The target was a DUF448 domain-containing protein from a Poribacteria bacterium, or possibly one domain of it. Its site comprised a stretch of strand and loop rich in basic residues, together with nearby helices. The binder was an antibody Fv.

Target sequence: MAAMPIRTCIGCRGKFPKKDLLRFVRDAAGSLQTDPTGKLPGRGAYVCQSQACINVTFKSQKINNHLRSNLSRQVIDSFKQELLSLVSHGNVKGV

Starting design: VH: QVQLQQSGAELMKPGASVKISCKATGYTFTSYYIAWVKQRPGHGLEWIGEIYIKDGLTNYNEKFKGKATFTADTSSNTAYMQLSSLTSEDSAVYYCARLSIPTFAMDYWGQGTTLTVSS VL: DIQMTQTTSSLSASLGDRVTISCRASQDIDEYLNWYQQKPDGTVKLLIYYTSNLQSGVPSRFSGSGSGTDYSLTISNLEQEDIATYFCQQKYDYPWTFGGGTKLEIK

Predicted complex (target, then binder):
């Protein structure tokens, strides 16, 4: 039927099936939120469920450039820790 | 313990085809890419391409499209690379390597397979 | 394709020395740079990923640094087992390309 959608991890720049990546988007309040269903509107990004990929994704201005945003360092660092916590707790997406 | 075991050395004639195997143990085979790398004396290392075992997704270096074909058998945890229409320029050592999700780097390598193509 | 250049093809040093191996990219690769060690018997190991992250099981005398187009691998307190060829590899854009290698020998 449908080919599995392929997305690029913003961290490692490798290609993976969409279902194997974490999606996140800029929310209406101008912050970041995860999008486990993939249905939230707006410009999003995909990242591997990996500490290395998450760490690289949130270095410097990379995420702001990708999302066309100007999020503060505090917002970015807070969300980075949220994602790191998700992968360290062994959620299903960590397989 | 992660291990990649490659098939043995091959001596082939020009025009033939060869299939090199890479058997994986010690990890979940379907959760990783397997990459293939060519090393000739004086030419360093060249990335040939990679296959995501779970879905069979392949990414080839354009230089090797039509030369190399990747397959995998998840029942035997073995990846394969076929090289076709062999020439002397295909004489090299070929490595398989696992691309790690945590590092997205080639974190474990096979021992290498020497291919010699001579008339 | 992004070209990776290791201008020093061969390097000699004494045990205990601090050695730095350089790698230059043909464009900014935003720190997407790995280092590999190939022993004389052909075995290959990952040393450093993403410029400065030490792979598990690799001795702490290995370190990486750099940004933009210029990167380096440093070995402090050189040991006999460090006789090898060292390759950099960029992971910024397909195809993933390697440097030509730097062979390290002990005097």
């Amino acid at each position: 039927m449908a080919a599995m959608p392929i997305r690029t991890c913003i961290g490692c720049r490798g290609k993976f099936p969409k279902k194997d990546l974490l999606r996140f988007v800029r929310d209406a309040a101008g912050s970041l939120q995860t999008d486990p269903t993939g249905k939230l509107p707006g410009r999003g990004a995909y990242v591997c469920q990996s500490q290395a990929c998450i760490n690289v994704t949130f270095k410097s201005q990379k995420i702001n450039n990708h999302l066309r945003s100007n999020l503060s360092r505090q917002v970015i660092d807070s969300f980075k820790q949220e994602l790191l916590s998700l992968v360290s707790h062994g959620n299903v997406k960590g397989v | 313990q992660v291990q990649l075991q490659q098939s043995g050395a091959e001596l082939m004639k020009p025009g033939a085809s060869v299939k090199i195997s890479c058997k994986a143990t010690g990890y979940t085979f379907t959760s990783y890419y397997i990459a293939w790398v060519k090393q000739r004396p004086g030419h360093g290392l060249e990335w040939i391409g990679e296959i995501y075992i779970k879905d069979g997704l392949t990414n080839y270096n354009e230089k090797f499209k039509g030369k190399a074909t990747f397959t995998a058998d998840t029942s035997s945890n073995t990846a394969y690379m076929q090289l076709s229409s062999l020439t002397s320029e295909d004489s090299a050592v070929y490595y398989c390597a696992r691309l790690s999700i945590p590092t997205f780097a080639m974190d474990y390598w096979g021992q290498g397979t020497t291919l010699t193509v001579s008339s | 394709d992004i070209q990776m250049t290791q201008t020093t093809s061969s390097l000699s040093a004494s045990l205990g020395d601090r050695v730095t191996i350089s790698c230059r990219a043909s464009q900014d690769i935003d720190e997407y740079l790995n280092w590999y060690q190939q022993k004389p018997d052909g075995t290959v190991k990952l040393l450093i990923y993403y410029t400065s992250n030490l792979q598990s099981g690799v001795p702490s005398r290995f370190s990486g640094s750099g940004s933009g187009t210029d990167y380096s691998l440093t070995i402090s307190n050189l040991e006999q087992e460090d006789i090898a060829t060292y390759f950099c590899q960029q992971k910024y854009d397909y195809p993933w390309t390697f440097g030509g290698g730097t062979k390290l020998e002990i005097k």

All structures and binding effects are a model's predictions, presumably reasonable but never measured. Numbering runs sequentially along each chain. Antibody residues are marked heavy or light, and unmarked residues are the target's.

## Mutant 1

The first substitution was isoleucine in place of heavy Pro102, which only grazed Ala52. It tended to worsen predicted binding, and the starting design was kept. No reliable pose emerged, but proline's rigid backbone may have helped shape CDR-H3.

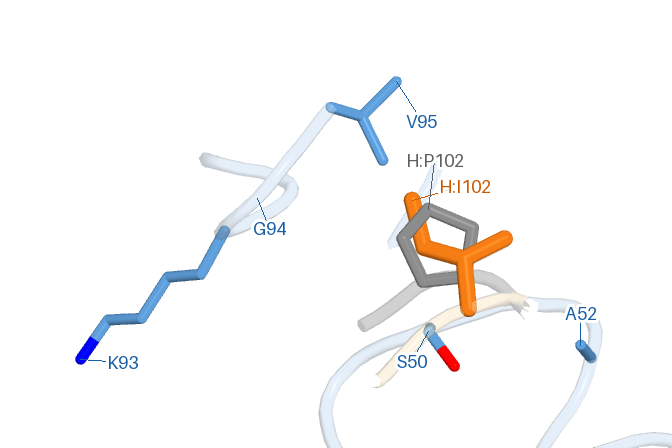
Isoleucine (orange) in place of heavy Pro102 (gray), with target residues including Ser50 and Ala52 in blue. The close-ups each come from a single predicted structure, whose polar contacts are dashed; the text goes by what most predictions agree on, which may be fewer bonds.

## Mutant 2

This mutant had serine in place of heavy Tyr52, valine in place of heavy Phe104 and asparagine in place of light Tyr50. Those rings had rested on Phe16 and Pro17, on Cys12 and Gly14, and on Val56, respectively. Against the starting design, the predicted advantage lay heavily with the original. The pose was uncertain, though the combined loss of aromatic surface was a plausible cause.

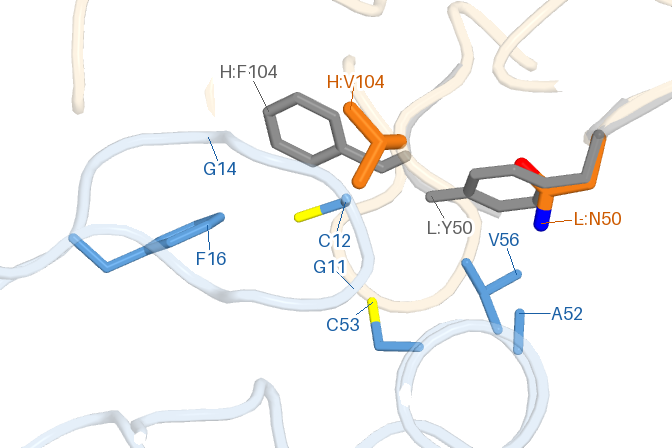
Valine at heavy 104 and asparagine at light 50, overlaid on the earlier pose near Cys12, Gly14 and Val56.

## Mutant 3

Methionine went in place of heavy Phe104, glutamate in place of light Tyr32 and lysine in place of light Tyr92. Besides the phenylalanine's contacts with Cys12 and Gly14, both tyrosines lay against Arg13. Light Tyr32 also touched Val56 and hydrogen-bonded to Lys62 and the Ile10 and Gly11 backbone. When it came to this trio, predicted binding got worse. Without a dependable pose, no single cause could be identified.

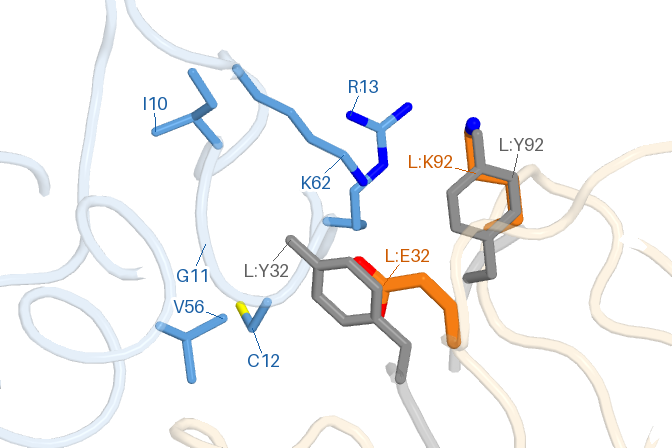
Glutamate at light 32 and lysine at light 92, with Gly11, Arg13, Val56 and Lys62.

## Mutant 4

Arginine was tested alone in place of heavy Tyr52, which lay against Phe16 and Pro17. The mutant was predicted to bind worse. Its placement was unresolved, but a flexible, charged side chain probably suited these nonpolar rings less well than tyrosine.

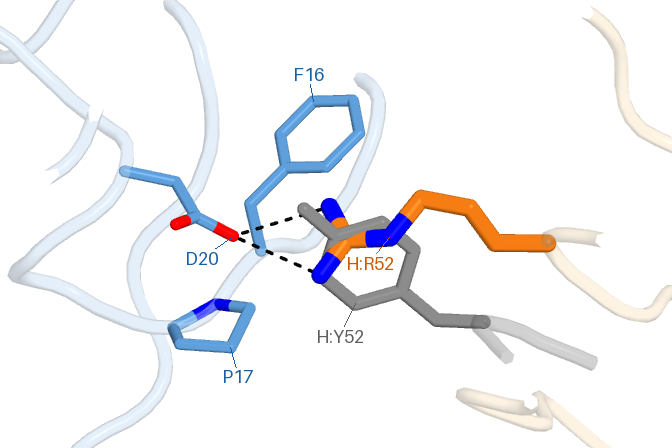
Arginine at heavy 52, with Phe16, Pro17 and Asp20.

## Mutant 5

Glutamine in place of light Tyr50 was paired with threonine in place of light Tyr92. The tyrosines had covered Val56 and Arg13, respectively. There was reason to expect weaker binding from the pair. Reduced packing may have contributed, although the model gave no trustworthy pose.

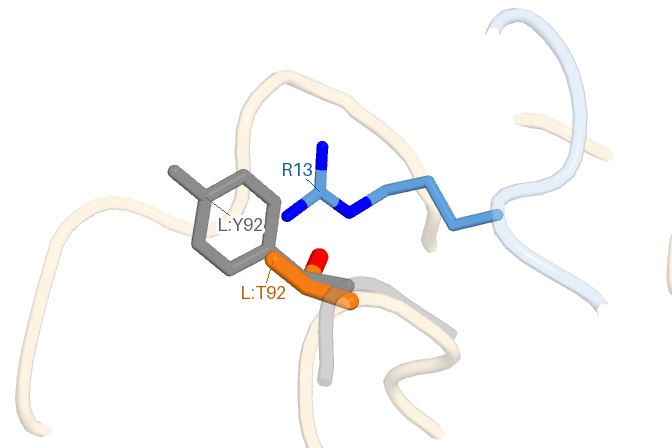
Threonine at light 92, overlaid on the earlier pose beside Arg13.

## Mutant 6

This mutant carried asparagine in place of heavy Asp55, phenylalanine in place of heavy Leu57 and isoleucine in place of light Tyr32. The aspartate touched Pro17 near the like-charged Asp20, the leucine touched Ile6 and Lys15, and the tyrosine spanned Gly11, Arg13, Val56 and Lys62. The combination tended to worsen predicted binding greatly. No pose was secure enough to show why, and the starting design still stood.

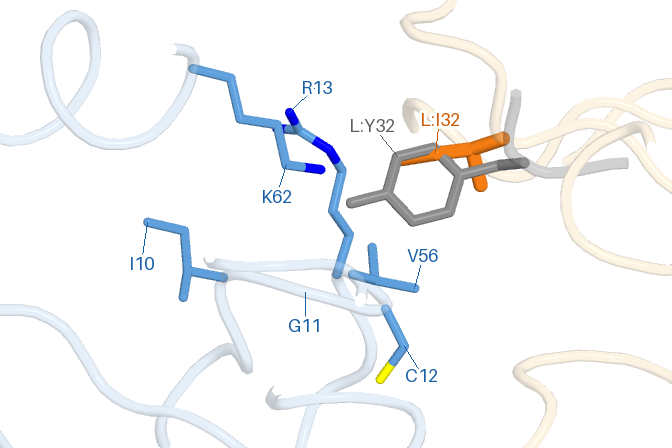
Isoleucine at light 32, with Gly11, Arg13, Val56 and Lys62.

## Mutant 7

Leucine was put in place of heavy Thr103, a CDR-H3 residue with no consistent target contact. Against the starting design, the mutant held a large predicted advantage and became the best design so far. The leucine packed against Cys12, suggesting that a longer, nonpolar side chain reached hydrophobic surface that threonine had left unused.

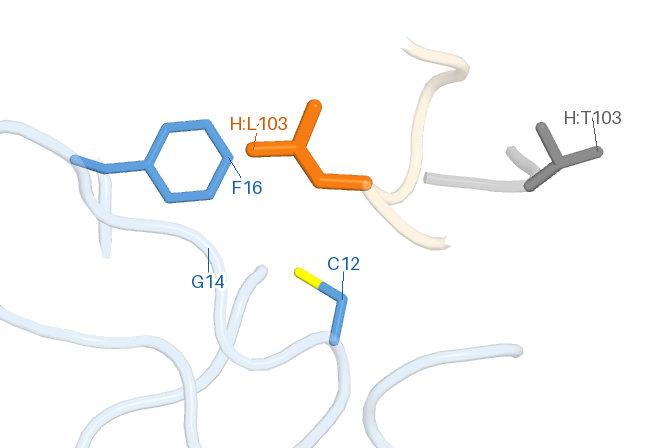
Leucine at heavy 103 near Cys12, Gly14 and Phe16, with the old binder overlaid on the new pose.

## Mutant 8

Glutamate went in place of heavy Asp55, methionine in place of heavy Phe104 and tryptophan in place of light Tyr50. In the best design so far, these positions touched Met4, Cys12 and Val56, respectively. With these substitutions, predicted binding declined.

The glutamate formed a salt bridge with Lys19 but sat near Asp20. The methionine spread over Gly11, Cys12, Cys53 and Val56, and the tryptophan added Ala52. However, heavy Leu103 lost Cys12 and light Tyr32 lost its bond to Lys62, so the new contacts may have displaced more useful ones.

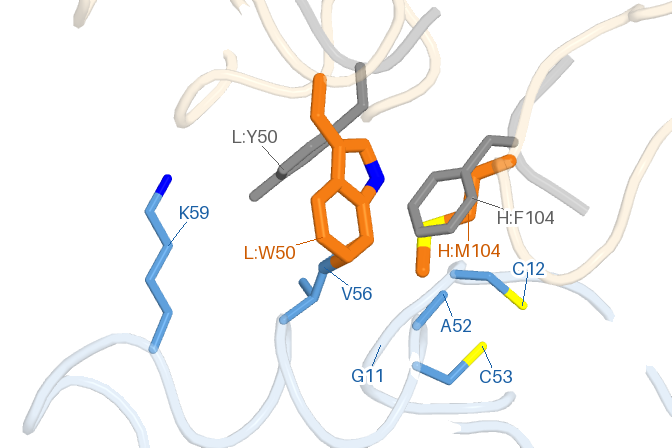
Methionine at heavy 104 and tryptophan at light 50, with Cys12, Ala52, Cys53 and Val56.

## Mutant 9

This mutant had phenylalanine in place of both heavy Tyr33 and light Tyr32, and tryptophan in place of heavy Leu103. The tyrosines hydrogen-bonded to the backbone of Lys15 and Gly11, respectively, and the leucine touched Cys12. The mutant was predicted to bind far worse. Its pose was unreliable, so the effect of the added bulk could not be separated from that of either missing hydroxyl.

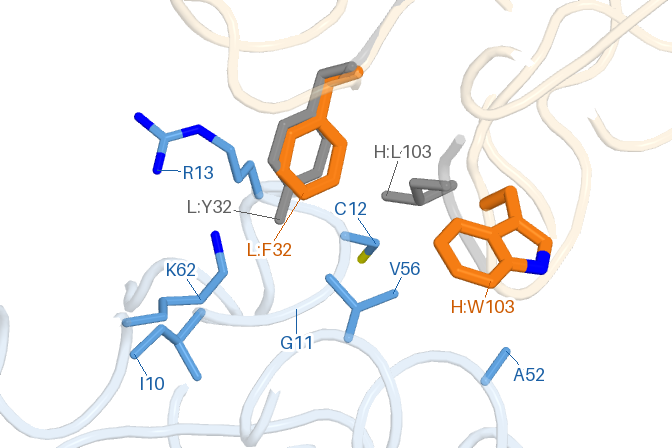
Phenylalanine at light 32 and tryptophan at heavy 103, overlaid on the earlier pose near Gly11, Cys12 and Ala52.

## Mutant 10

Aspartate was tested in place of light Tyr92, which lay along Arg13 and bonded to it through its own backbone. There was reason to expect much weaker binding. The aspartate kept the backbone bond and added a salt bridge with Arg13, while light Tyr32 lost its bond to Lys62. In this setting, the charge pair apparently did not make up for the ring's packing.

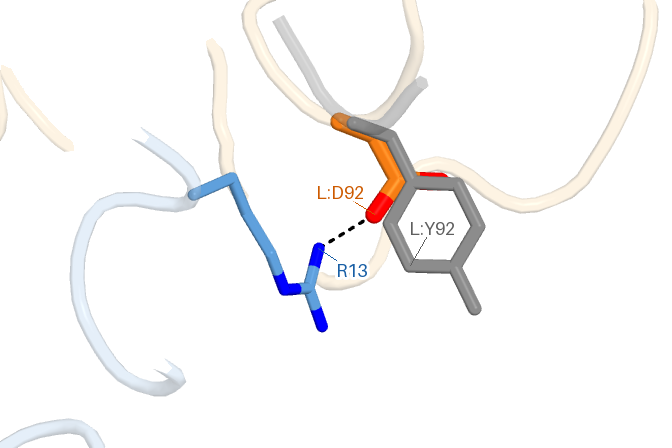
Aspartate at light 92, with Arg13.

## Mutant 11

Tyrosine in place of heavy Asp55 was combined with arginine in place of light Tyr94. The old residues touched Met4 and Lys15, respectively. The pair tended to improve predicted binding, and both joined heavy Leu103 in the best design so far.

The new tyrosine covered Met4, Pro17 and Lys19. The arginine lay against Lys15 despite their like charges, and heavy Lys54 lost its salt bridge with Asp20. The ring's broader packing was a plausible source of the gain, but neither substitution was tested alone.

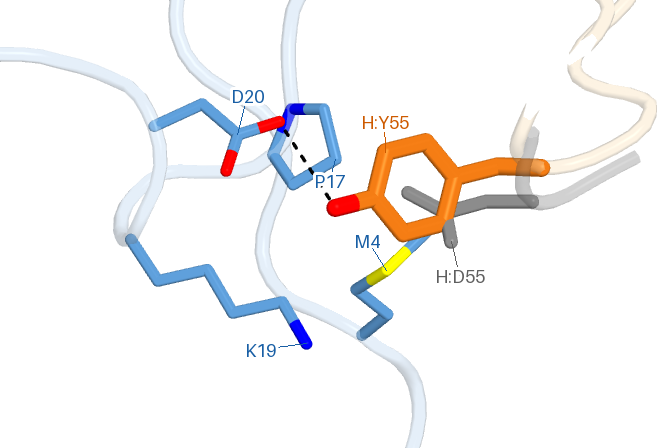
Tyrosine at heavy 55, with Met4, Pro17, Lys19 and Asp20.

## Mutant 12

Serine went in place of heavy Tyr55, tryptophan in place of light Glu31 and valine in place of light Arg94. The tyrosine had covered Met4, Pro17 and Lys19, the glutamate had paired with Lys59, and the arginine had touched Lys15. Against the best design so far, this mutant was at a large predicted disadvantage. Neither serine nor valine kept steady contact, and the tryptophan rested on Lys59 and Ser60 with no salt bridge. These losses probably added up.

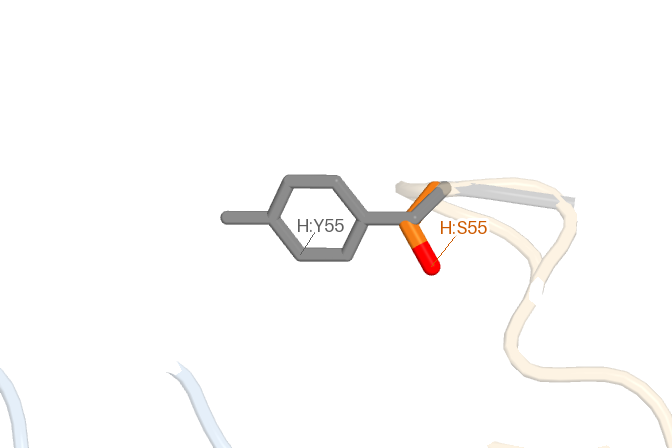
Serine at heavy 55, with the old binder overlaid on the new pose and no target residue near enough to draw.

## Mutant 13

This mutant had leucine in place of heavy Ala105, asparagine in place of light Ser52 and aspartate in place of light Tyr92. Only the tyrosine had a steady contact, with Arg13. Here, predicted binding got better, and all three were carried forward.

The leucine and asparagine made no steady contact either. The aspartate now bridged both Arg13 and Lys62, and light Asp28 engaged Lys62 as light Asp30 lost its salt bridge there. Heavy Asn59 also reached Lys15. The second bridge may explain the contrast with mutant 10, though the background differed and the other substitutions could have acted indirectly.

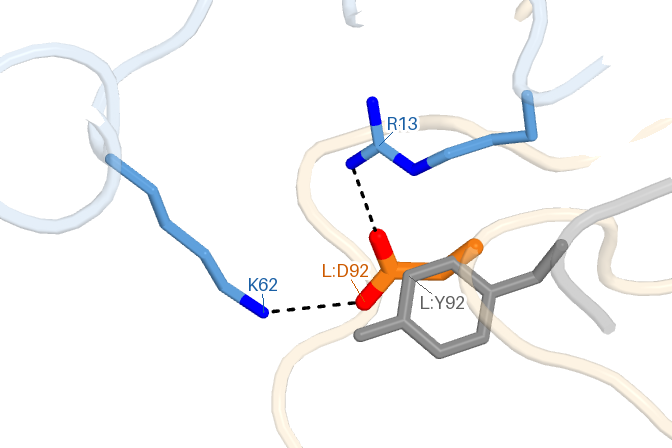
Aspartate at light 92, with Arg13 and Lys62.

## Mutant 14

Aspartate in place of heavy Leu103 was paired with glycine in place of light Glu31. The leucine by now sat against Ala52 and Cys53, and the glutamate paired with Lys59. The mutant was predicted to bind much worse. The aspartate hydrogen-bonded to Ser50, and the glycine made no lasting contact. Either the lost nonpolar packing or the lost salt bridge could have been responsible.

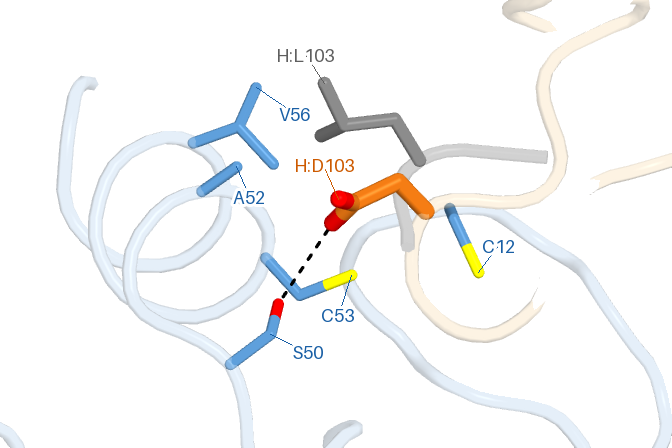
Aspartate at heavy 103, with Ser50, Ala52 and Cys53.

## Mutant 15

Phenylalanine was tested alone in place of heavy Leu103, again at Ala52 and Cys53. There was reason to expect far weaker binding. The ring kept those contacts and added Cys12 and Val56, but heavy Asn59 lost Lys15 and light Asp28 lost Lys62. Its bulk may have shifted the antibody at the expense of distant contacts.

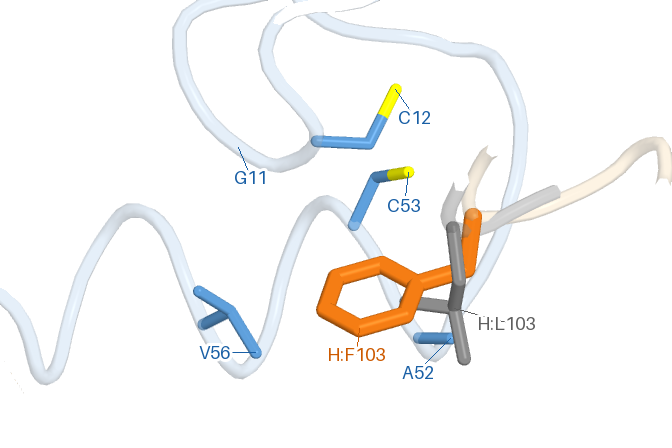
Phenylalanine at heavy 103, with Cys12, Ala52, Cys53 and Val56.

## Mutant 16

Phenylalanine was put in place of light Tyr32, which packed against Gly11, Arg13 and Val56 and hydrogen-bonded to Arg13 and the Gly11 backbone. The substitution tended to leave predicted binding about the same and was not adopted. The packing survived without the hydrogen bonds, suggesting that the ring mattered more than its hydroxyl.

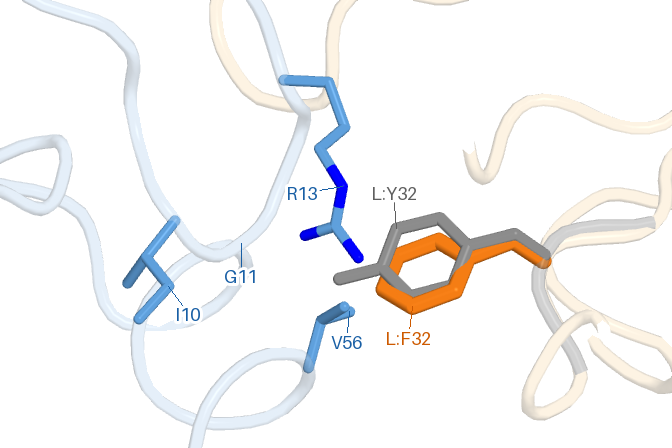
Phenylalanine at light 32, with Gly11, Arg13 and Val56.

## The resulting design

The best design overall was mutant 13, which had a confidently modelled interface and was predicted to bind far better than the start. It carried heavy Tyr55, Leu103 and Leu105, and light Asn52, Asp92 and Arg94.

Final design: VH: QVQLQQSGAELMKPGASVKISCKATGYTFTSYYIAWVKQRPGHGLEWIGEIYIKYGLTNYNEKFKGKATFTADTSSNTAYMQLSSLTSEDSAVYYCARLSIPLFLMDYWGQGTTLTVSS VL: DIQMTQTTSSLSASLGDRVTISCRASQDIDEYLNWYQQKPDGTVKLLIYYTNNLQSGVPSRFSGSGSGTDYSLTISNLEQEDIATYFCQQKDDRPWTFGGGTKLEIK

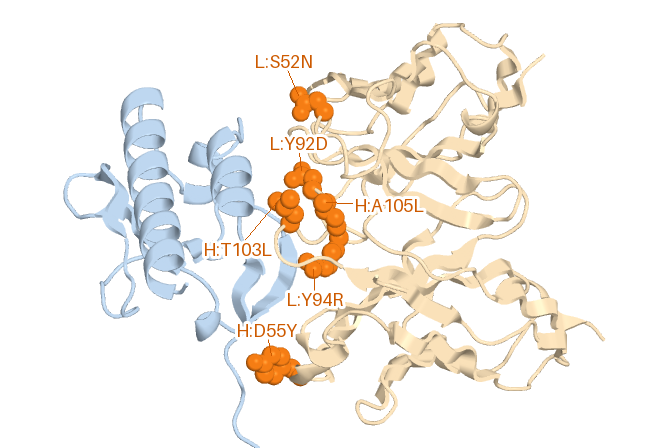
The final complex, with the target pale blue, the binder pale orange and the substituted side chains as orange spheres.

The predictions favored a medium-sized, nonpolar side chain at heavy 103, facing the Cys12, Ala52 and Cys53 patch. Leucine there gave the clearest gain, whereas threonine and phenylalanine did much worse. They also favored retaining heavy Pro102 and heavy Tyr52, the latter against Phe16. Further rings carried the modelled interface: heavy Tyr33 and Phe104 around Phe16, heavy Tyr55 over Met4 and Pro17, and light Tyr32 and Tyr50 at Val56. Most were varied only in combination, and light 32 tolerated phenylalanine.

On the basic side of the site, the predictions favored acidic partners, with light Glu31 at Lys59 and light Asp92 between Arg13 and Lys62. That aspartate depended on context and fared badly when it bridged Arg13 alone. The predictions argued against trading packed rings for small side chains, placing bulk or charge at heavy 103, and adding local contacts at the cost of the wider interface.